Designing a minibinder against a Toprim domain-containing protein

A binder at this site has to cover greasy side chains while accommodating the charges, amides and backbone groups that lie among them. Burying nonpolar surface is generally favorable, but a polar group that loses its water usually needs a new partner. The target is a Toprim domain-containing protein from Pseudomonadota, and the binder is a 63-residue miniprotein. Every structure here is a prediction, and every verdict on binding is computed from those structures rather than measured.

Target sequence: MCHLLKNDKLVQANIGGRKRGCFHIIGDLSDKILICEGFATGASLHEDSGQRVVIAFDAGNLLPVAKNIRDLSPESEIIICGDNDLSGVGQTKAREAALSIGGKILIPPIPGQDWNDVLKGENHNA

Starting binder: MSKKERVLAKPLKFFRMTVKLNGIKFSKKQVKELEELLKKAIKKDPDDPKEFNRIIFLFLVFN

Backbone model:
């Protein structure tokens, strides 16, 4: 179930594809809110931190989603957990989003990683 | 350079880069606590970069 902010109210949107500003929520309201692109990444972030995680679906949607979450939670600490993809797009979009809403940015240490790789190992069942 | 300094060089570089990216200032006490957590993890398994990164991740989220 995707969520969209309309007139400062959270509404559900039944869309099969990605729409600008739509997001999915994992977990209950928490002191920190982590925003990331993918579901696997978000599940790992929630499992390890216990904080609410917001899925933006892709890098280009990080900014509009971050703005919507800041509108819903004006005083929460928001942390953009971007991918360290080889193209650099994930890092760039995550930084734009974090700067726009006064949040933190976290990027995995090794090029080619997302946070699922960091927290669960490098996809070889280590 | 000591063995502990060699093993910690990469994790601490990651930490310092992230701190610089965000413009965060941690107290000397907070930094010492992180270093002690990393030293304990190295004693347990010096070849487990996943645990070092997880420790740094959680520290950055909650501090």
């Amino acid at each position: 179930m995707c969520h969209l902010l309309k007139n400062d109210k959270l509404v559900q949107a039944n869309i099969g594809g990605r729409k600008r500003g739509c997001f999915h929520i994992i977990g209950d309201l928490s002191d920190k809110i982590l925003i990331c692109e993918g579901f696997a990444t978000g599940a790992s972030l929630h499992e390890d931190s216990g904080q609410r995680v917001v899925i933006a679906f892709d890098a280009g949607n990080l900014l509009p989603v971050a703005k919507n979450i800041r509108d819903l939670s004006p005083e929460s600490e928001i942390i953009i957990c971007g991918d360290n993809d080889l193209s650099g797009v994930g890092q760039t979009k995550a930084r734009e989003a974090a700067l726009s809403i006064g949040g933190k940015i976290l990027i995995p240490p090794i090029p080619g990683q997302d946070w699922n790789d960091v927290l669960k190992g490098e996809n070889h069942n280590a | 350079m000591s063995k502990k300094e060699r093993v910690l060089a990469k994790p601490l570089k990651f930490f310092r880069m992230t701190v610089k990216l965000n413009g965060i200032k941690f107290s000397k006490k907070q930094v010492k606590e992180l270093e002690e957590l990393l030293k304990k993890a190295i004693k347990k398994d010096p070849d487990d970069p996943k645990e070092f990164n997880r420790i740094i991740f959680l520290f950055l989220v909650f501090n």

Each round makes substitutions in the binder and compares the result with the baseline, the best design up to that point.

1. The substitutions are L21->M/N22->R, both in the binder's first helix. L21 only grazes the target's R95 and I105, while N22 rests against its K104 and I105 and hydrogen bonds to the I105 backbone. What does the pair do to the predicted interaction? It loosens it greatly. No reliable complex emerges, so there are no new contacts to read. Arginine may be too long to replace a short amide at the backbone, and it brings positive charge near the target's K104, but the methionine could also be responsible.

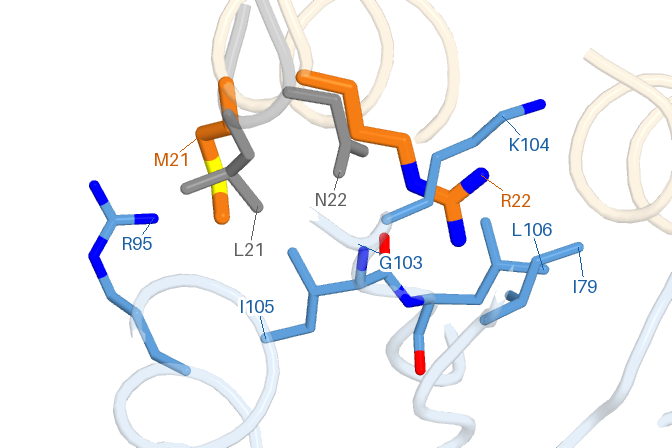
N22->R/L21->M laid onto the earlier pose near the target's R95, K104 and I105, with old side chains gray, new ones orange and target residues blue. Only one of the repeated predictions is pictured each time, with dashes for its possible hydrogen bonds; the text follows the consensus of the predictions, so the two can differ.

2. In F14->V/N22->H, the first substitution replaces a helix 1 ring lying against the target's P109 and W115, and the second replaces the amide bonded to its I105 backbone. Is the target predicted to be held more firmly? No, less firmly. The binder shifts, V14 reaches only P109, and H22 touches the target's I105 and I107 without the hydrogen bond. The salt bridge from binder R54 to target D48 also goes, although binder N53 gains a bond to the target's V118 backbone. Either the smaller side chain at 14 or the missing amide could account for the decline.

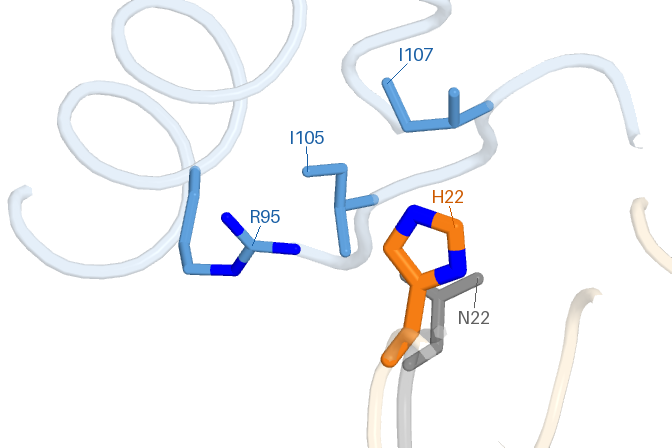
N22->H beside the target's R95, I105 and I107, with the old binder laid onto the new pose.

3. K13->N/F57->I changes a helix 1 lysine with no lasting target contact and a helix 3 ring nestled among the target's L34, L45, S49, L106, W115 and L119. Does predicted binding get better or worse? Better, and this pair enters the baseline. N13 merely brushes the target's A126, and I57 keeps W115 and L119. The binder settles differently: its F14 gains the target's V118 and N123, and its T18 gains P109, while its N22 lets go of I105. The new seating may outweigh the reduced packing at 57, though neither substitution can be credited alone.

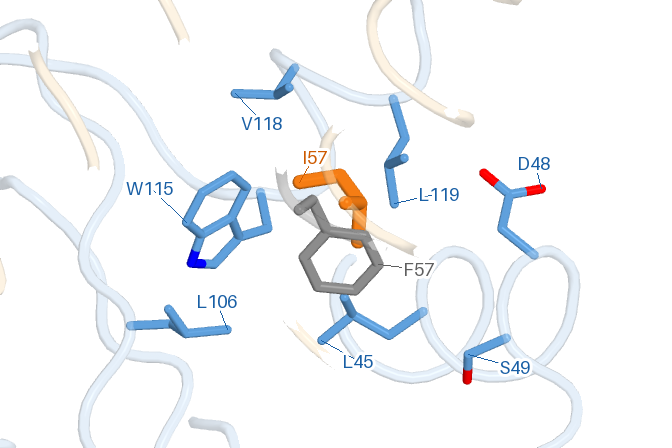
F57->I among the target's L45, L106, W115 and L119.

4. F62->T replaces the ring near the end of helix 3 that lies against the target's K32 and Q51. Is the variant predicted to outperform the baseline? No, it falls far short, and no dependable pose is found. Lysine and glutamine have nonpolar stems that a flat ring can cover. Threonine is probably too short to do so, and it is also less suited to a helix.

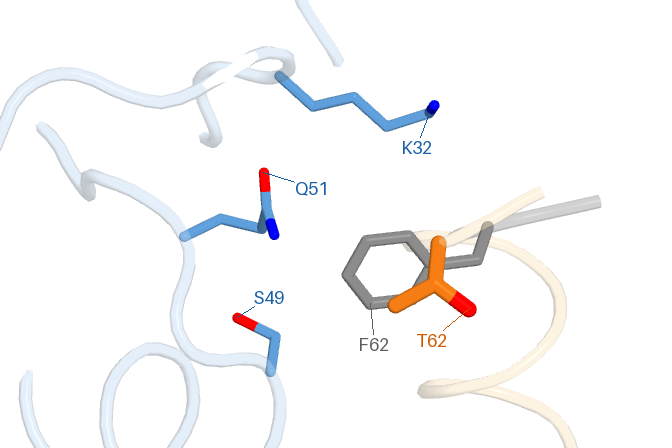
F62->T near the target's K32, S49 and Q51.

5. K10->Y/I24->W puts aromatic rings at two peripheral positions. K10, in helix 1, skims the target's H124 and A126, and I24, in a loop, skims its L106. Does this impair predicted binding? Yes, severely. The model cannot place the binder with confidence. The added bulk may crowd the edges of the interface, but such light contacts say little about which ring is at fault.

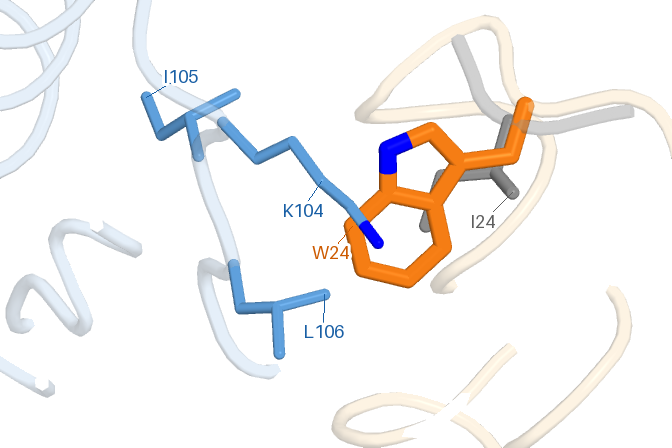
I24->W laid onto the earlier pose near the target's K104, I105 and L106.

6. V61->D/F62->H alters neighbors at the end of helix 3, where V61 sits against the target's K32 and I79, and F62 against its K32 and Q51. Would the binder be expected to bind better or worse? Much worse, with no trustworthy pose. Aspartate might seem a natural partner for K32, but it would also put a charge against the greasy I79. Histidine offers a smaller, more polar ring. Both reduce nonpolar cover, which plausibly explains the joint result.

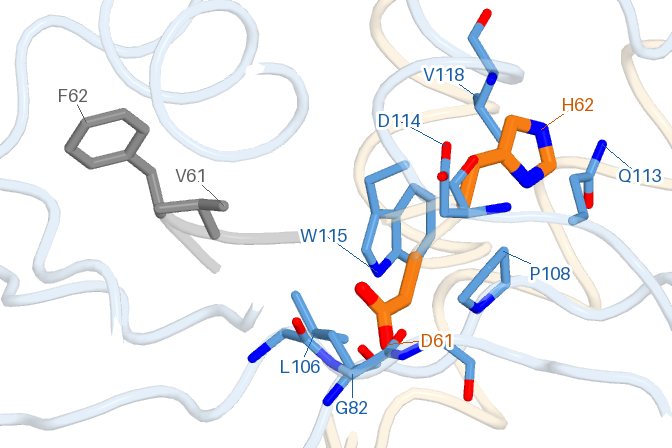
V61->D/F62->H laid onto the earlier pose, with target residues including L106, P108, W115 and V118.

7. L21->G/N53->E involves both contacting helices. L21 now lies on the target's I107 and P109 and has a backbone hydrogen bond with its R95. N53, in helix 3, touches the target's V118 and hydrogen bonds to that residue's backbone and to N123. What happens to the modelled interaction? It weakens sharply, leaving no credible complex. Glycine removes the packing and tends to destabilize helices, while glutamate cannot donate a hydrogen bond as asparagine does. Either could be enough.

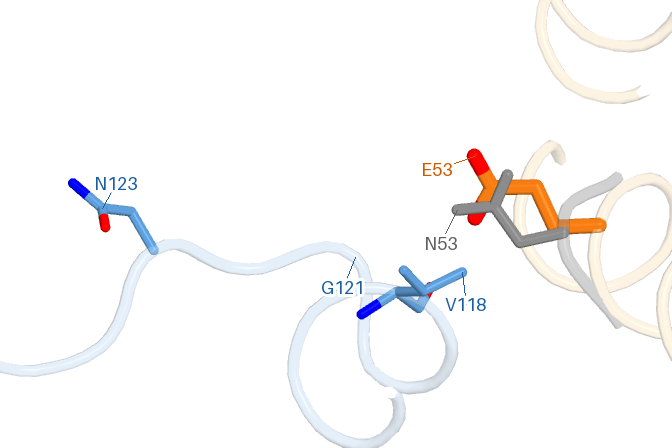
N53->E near the target's V118, G121 and N123.

8. L21->K places a charged side chain where leucine covers the target's I107 and P109, close to its R95. Is the predicted grip any firmer? Yes, and K21 is carried forward. Lysine keeps the packing on I107 and P109 and adds a hydrogen bond to the target's Q91. Its carbon chain apparently does leucine's job while its tip reaches a polar partner. The gain comes despite the loss of the backbone bond with R95, the binder's contacts with target N123, and the salt bridge from binder R54 to target D48.

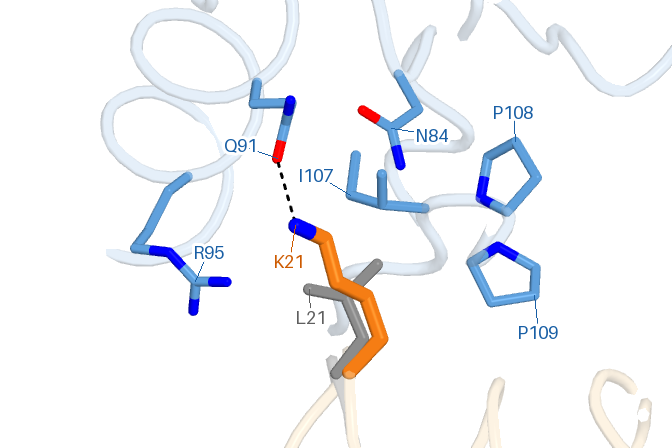
L21->K among the target's Q91, R95, I107 and P109.

9. F62->Y adds a hydroxyl to the ring lying on the target's K32 and Q51. Is computed binding better or worse than the baseline's? Worse. Y62 keeps both contacts and even hydrogen bonds to Q51, but binder T18 loses touch with the target's P109. An exposed hydrogen bond competes with water and may not repay even a small disturbance elsewhere. Tyrosine nonetheless costs less than threonine did, consistent with a preference for a large, nonpolar ring.

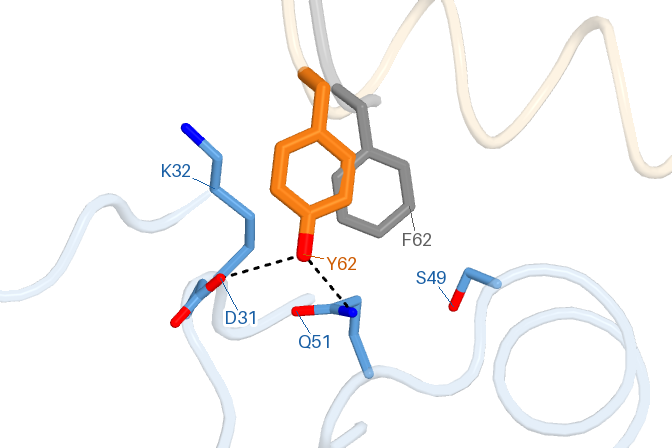
F62->Y beside the target's K32 and Q51.

10. F52->H changes a helix 3 residue that makes no consistent contact with the target. Does the variant come out ahead in the predictions? Yes, and H52 joins the baseline. Histidine makes no consistent contact either, so the interface offers no explanation. An indirect effect on the binder's own fold is possible.

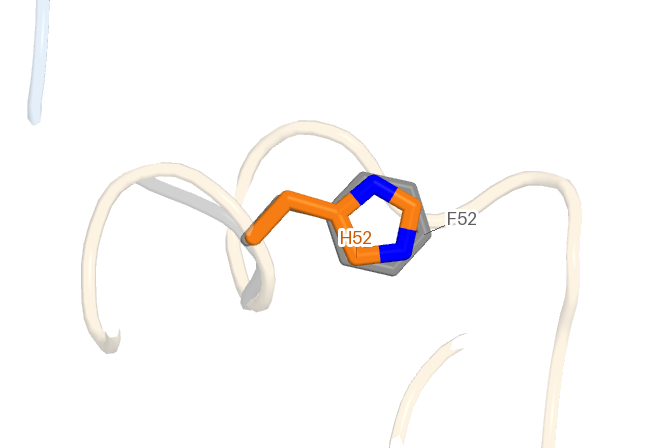
F52->H, with no target residue close enough to be drawn.

11. P49->Q/N53->S falls in the early part of helix 3. P49 grazes the target's G121, and N53 bonds to its V118 backbone and, in this baseline, to N123 again. Is modelled binding impaired? Yes, it is. Q49 only brushes the target's G121, E122 and N123, while S53 keeps its hold on V118 but misses N123. Binder I57 loses the target's V118, although binder F14 gains W115. Serine may be too short to serve both partners, or the helix may miss its proline.

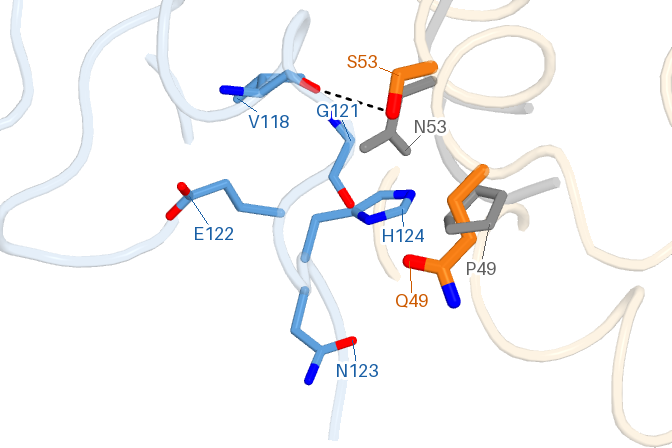
N53->S/P49->Q near the target's V118, G121, E122 and N123.

12. T18->K/K21->L moves a lysine along helix 1. T18 rests on the target's P109, and K21 bonds to its Q91 and lies across I107 and P109, near the like charge of R95. Should predicted binding improve or decline? It declines steeply, and no convincing pose remains. Round 8 suggests that restoring leucine costs something. However, leucine supported a pose in earlier designs, so a long, charged lysine in threonine's small space probably adds to the damage.

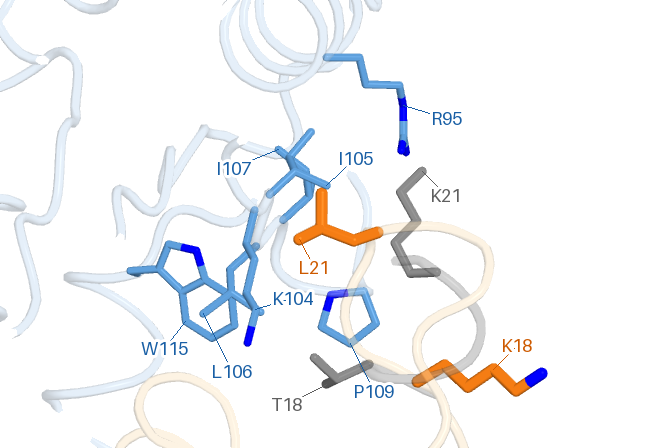
K21->L/T18->K laid onto the earlier pose near the target's R95, I107, P109 and W115.

13. N22->T replaces the asparagine that now sits against the target's L106 and I107 and hydrogen bonds to the I107 backbone. What does this do to the predicted interaction? It loosens it substantially. T22 touches the target's I105 and L106 but makes no backbone bond, and binder T18 slips off the target's P109. As a lone substitution, this is good evidence that the amide helps position helix 1. The poor results with arginine and histidine agree, although each came with a second change.

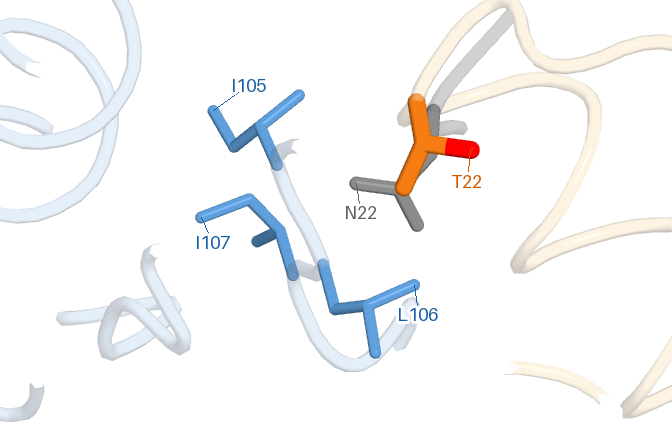
N22->T beside the target's I105, L106 and I107.

14. K21->R keeps the positive charge on the side chain that bonds to the target's Q91 and covers its I107 and P109. Is the target expected to be bound more firmly? No, less firmly. R21 preserves those contacts and adds a hydrogen bond to the P109 backbone, so the contacts alone do not explain the drop. Perhaps the broad guanidinium group fits less comfortably than lysine's compact tip near the target's R95.

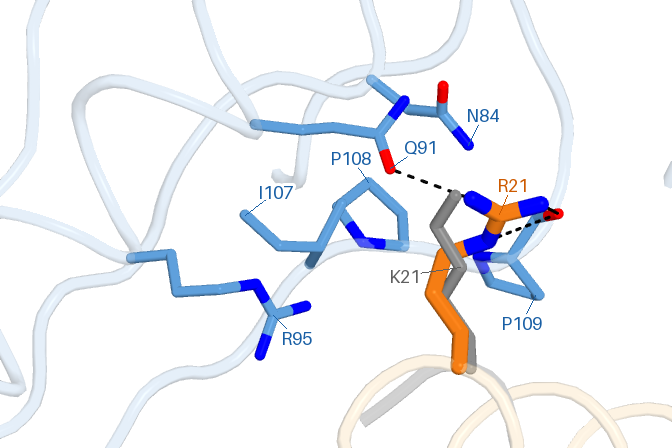
K21->R among the target's Q91, R95, I107 and P109.

15. T18->N exchanges the threonine resting on the target's P109 for an amide. Does the model bind better or worse? Worse. N18 touches the target's L106 and bonds to its I107 backbone, while binder N22 loses those same interactions and moves to the target's K104. Binder K21 trades the target's P109 for I105. The new asparagine seems to take over N22's backbone partner and pull the helix out of register.

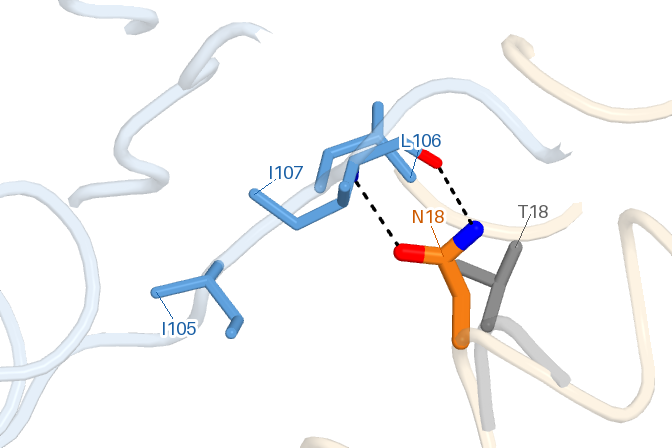
T18->N near the target's I105, L106 and I107, with the old binder laid onto the new pose.

16. F14->S/I24->V shrinks the ring lying on the target's P109 and V118, along with the loop residue that grazes its L106. Does this variant beat the baseline in predicted binding? No, it trails by a wide margin. S14 scarcely reaches P109, V24 has no lasting contact, and binder I57 loses the target's V118. Removing the ring is the likelier cause, since I24 touched so little and round 2 also suffered with a smaller residue at 14. Neither round isolates that position, though.

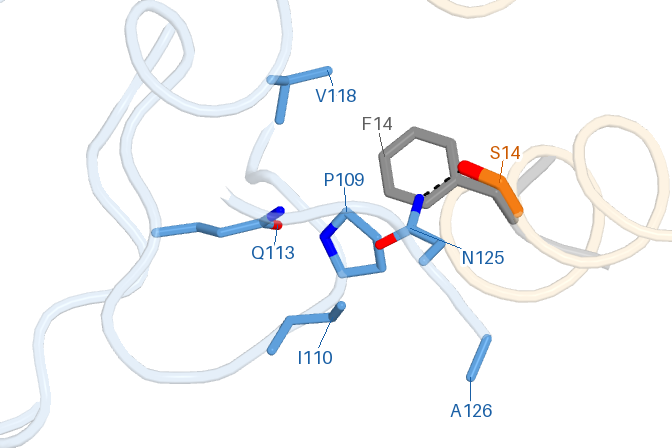
F14->S near the target's P109, I110 and V118.

17. P11->A/I57->F replaces a helix 1 proline that has no regular target contact and the isoleucine that sits on the target's W115, V118 and L119. Does the pair impair predicted binding? No, it improves it, and both substitutions are kept. A11 stays clear of the target, while F57 retains W115 and L119 and reaches the target's L45 and D48 in place of V118. The ring may fill this hollow better, and alanine may steady the helix. Because round 3 improved with the opposite swap at 57, also in a pair, the two side chains cannot be cleanly ranked.

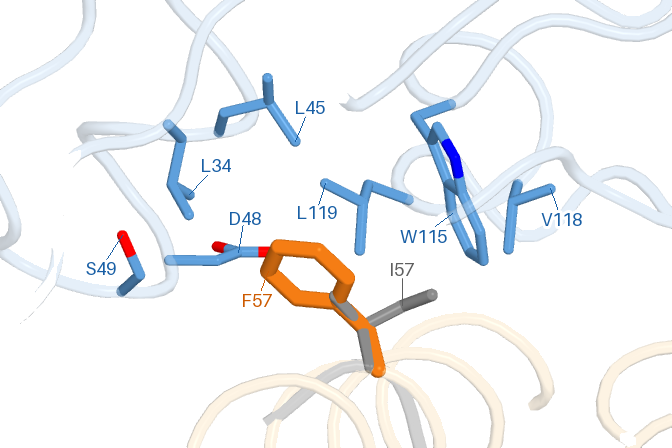
I57->F among the target's L45, D48, W115 and L119.

The best design is the one from round 17, which is predicted to bind far better than the starting binder and has a confidently modelled interface. It carries P11->A/K13->N/L21->K/F52->H, with position 57 back at its original phenylalanine.

Final binder: MSKKERVLAKALNFFRMTVKKNGIKFSKKQVKELEELLKKAIKKDPDDPKEHNRIIFLFLVFN

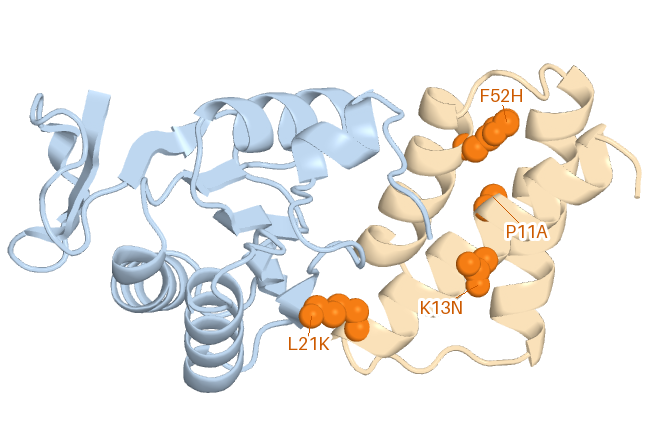
The whole final complex, with the target pale blue, the binder pale orange and the side chains that differ from the start shown as orange spheres.

The predictions favor a binder that meets this target with two helices. On helix 1, they favor a large nonpolar side chain such as F14 over the target's P109 and V118, and a compact T18 against its P109 and W115. Position 21 does best with lysine, whose stem covers the target's I107 and P109 while its tip bonds to Q91. Position 22 does best with asparagine, which bonds to the target's I107 backbone.

On helix 3, the favored design keeps N53 for the target's V118 backbone and N123, and a hydrophobic residue at 57 against its W115 and L119. It also keeps V61 against the target's K32 and I79, and the plain ring of F62 across its K32 and Q51. The evidence for 14, 53, 57 and 61 comes only from paired substitutions. Away from the contacts, histidine is favored over phenylalanine at 52 for reasons that remain unclear.

The predictions argue against replacing N22, shrinking F62 or making it more polar, and adding a competing amide at 18. More tentatively, they disfavor small residues at 14, acids at 53 or 61, and bulky rings at 10 and 24 together. An extra hydrogen bond is not enough by itself: Y62 and R21 each make one, and both are predicted to bind less well.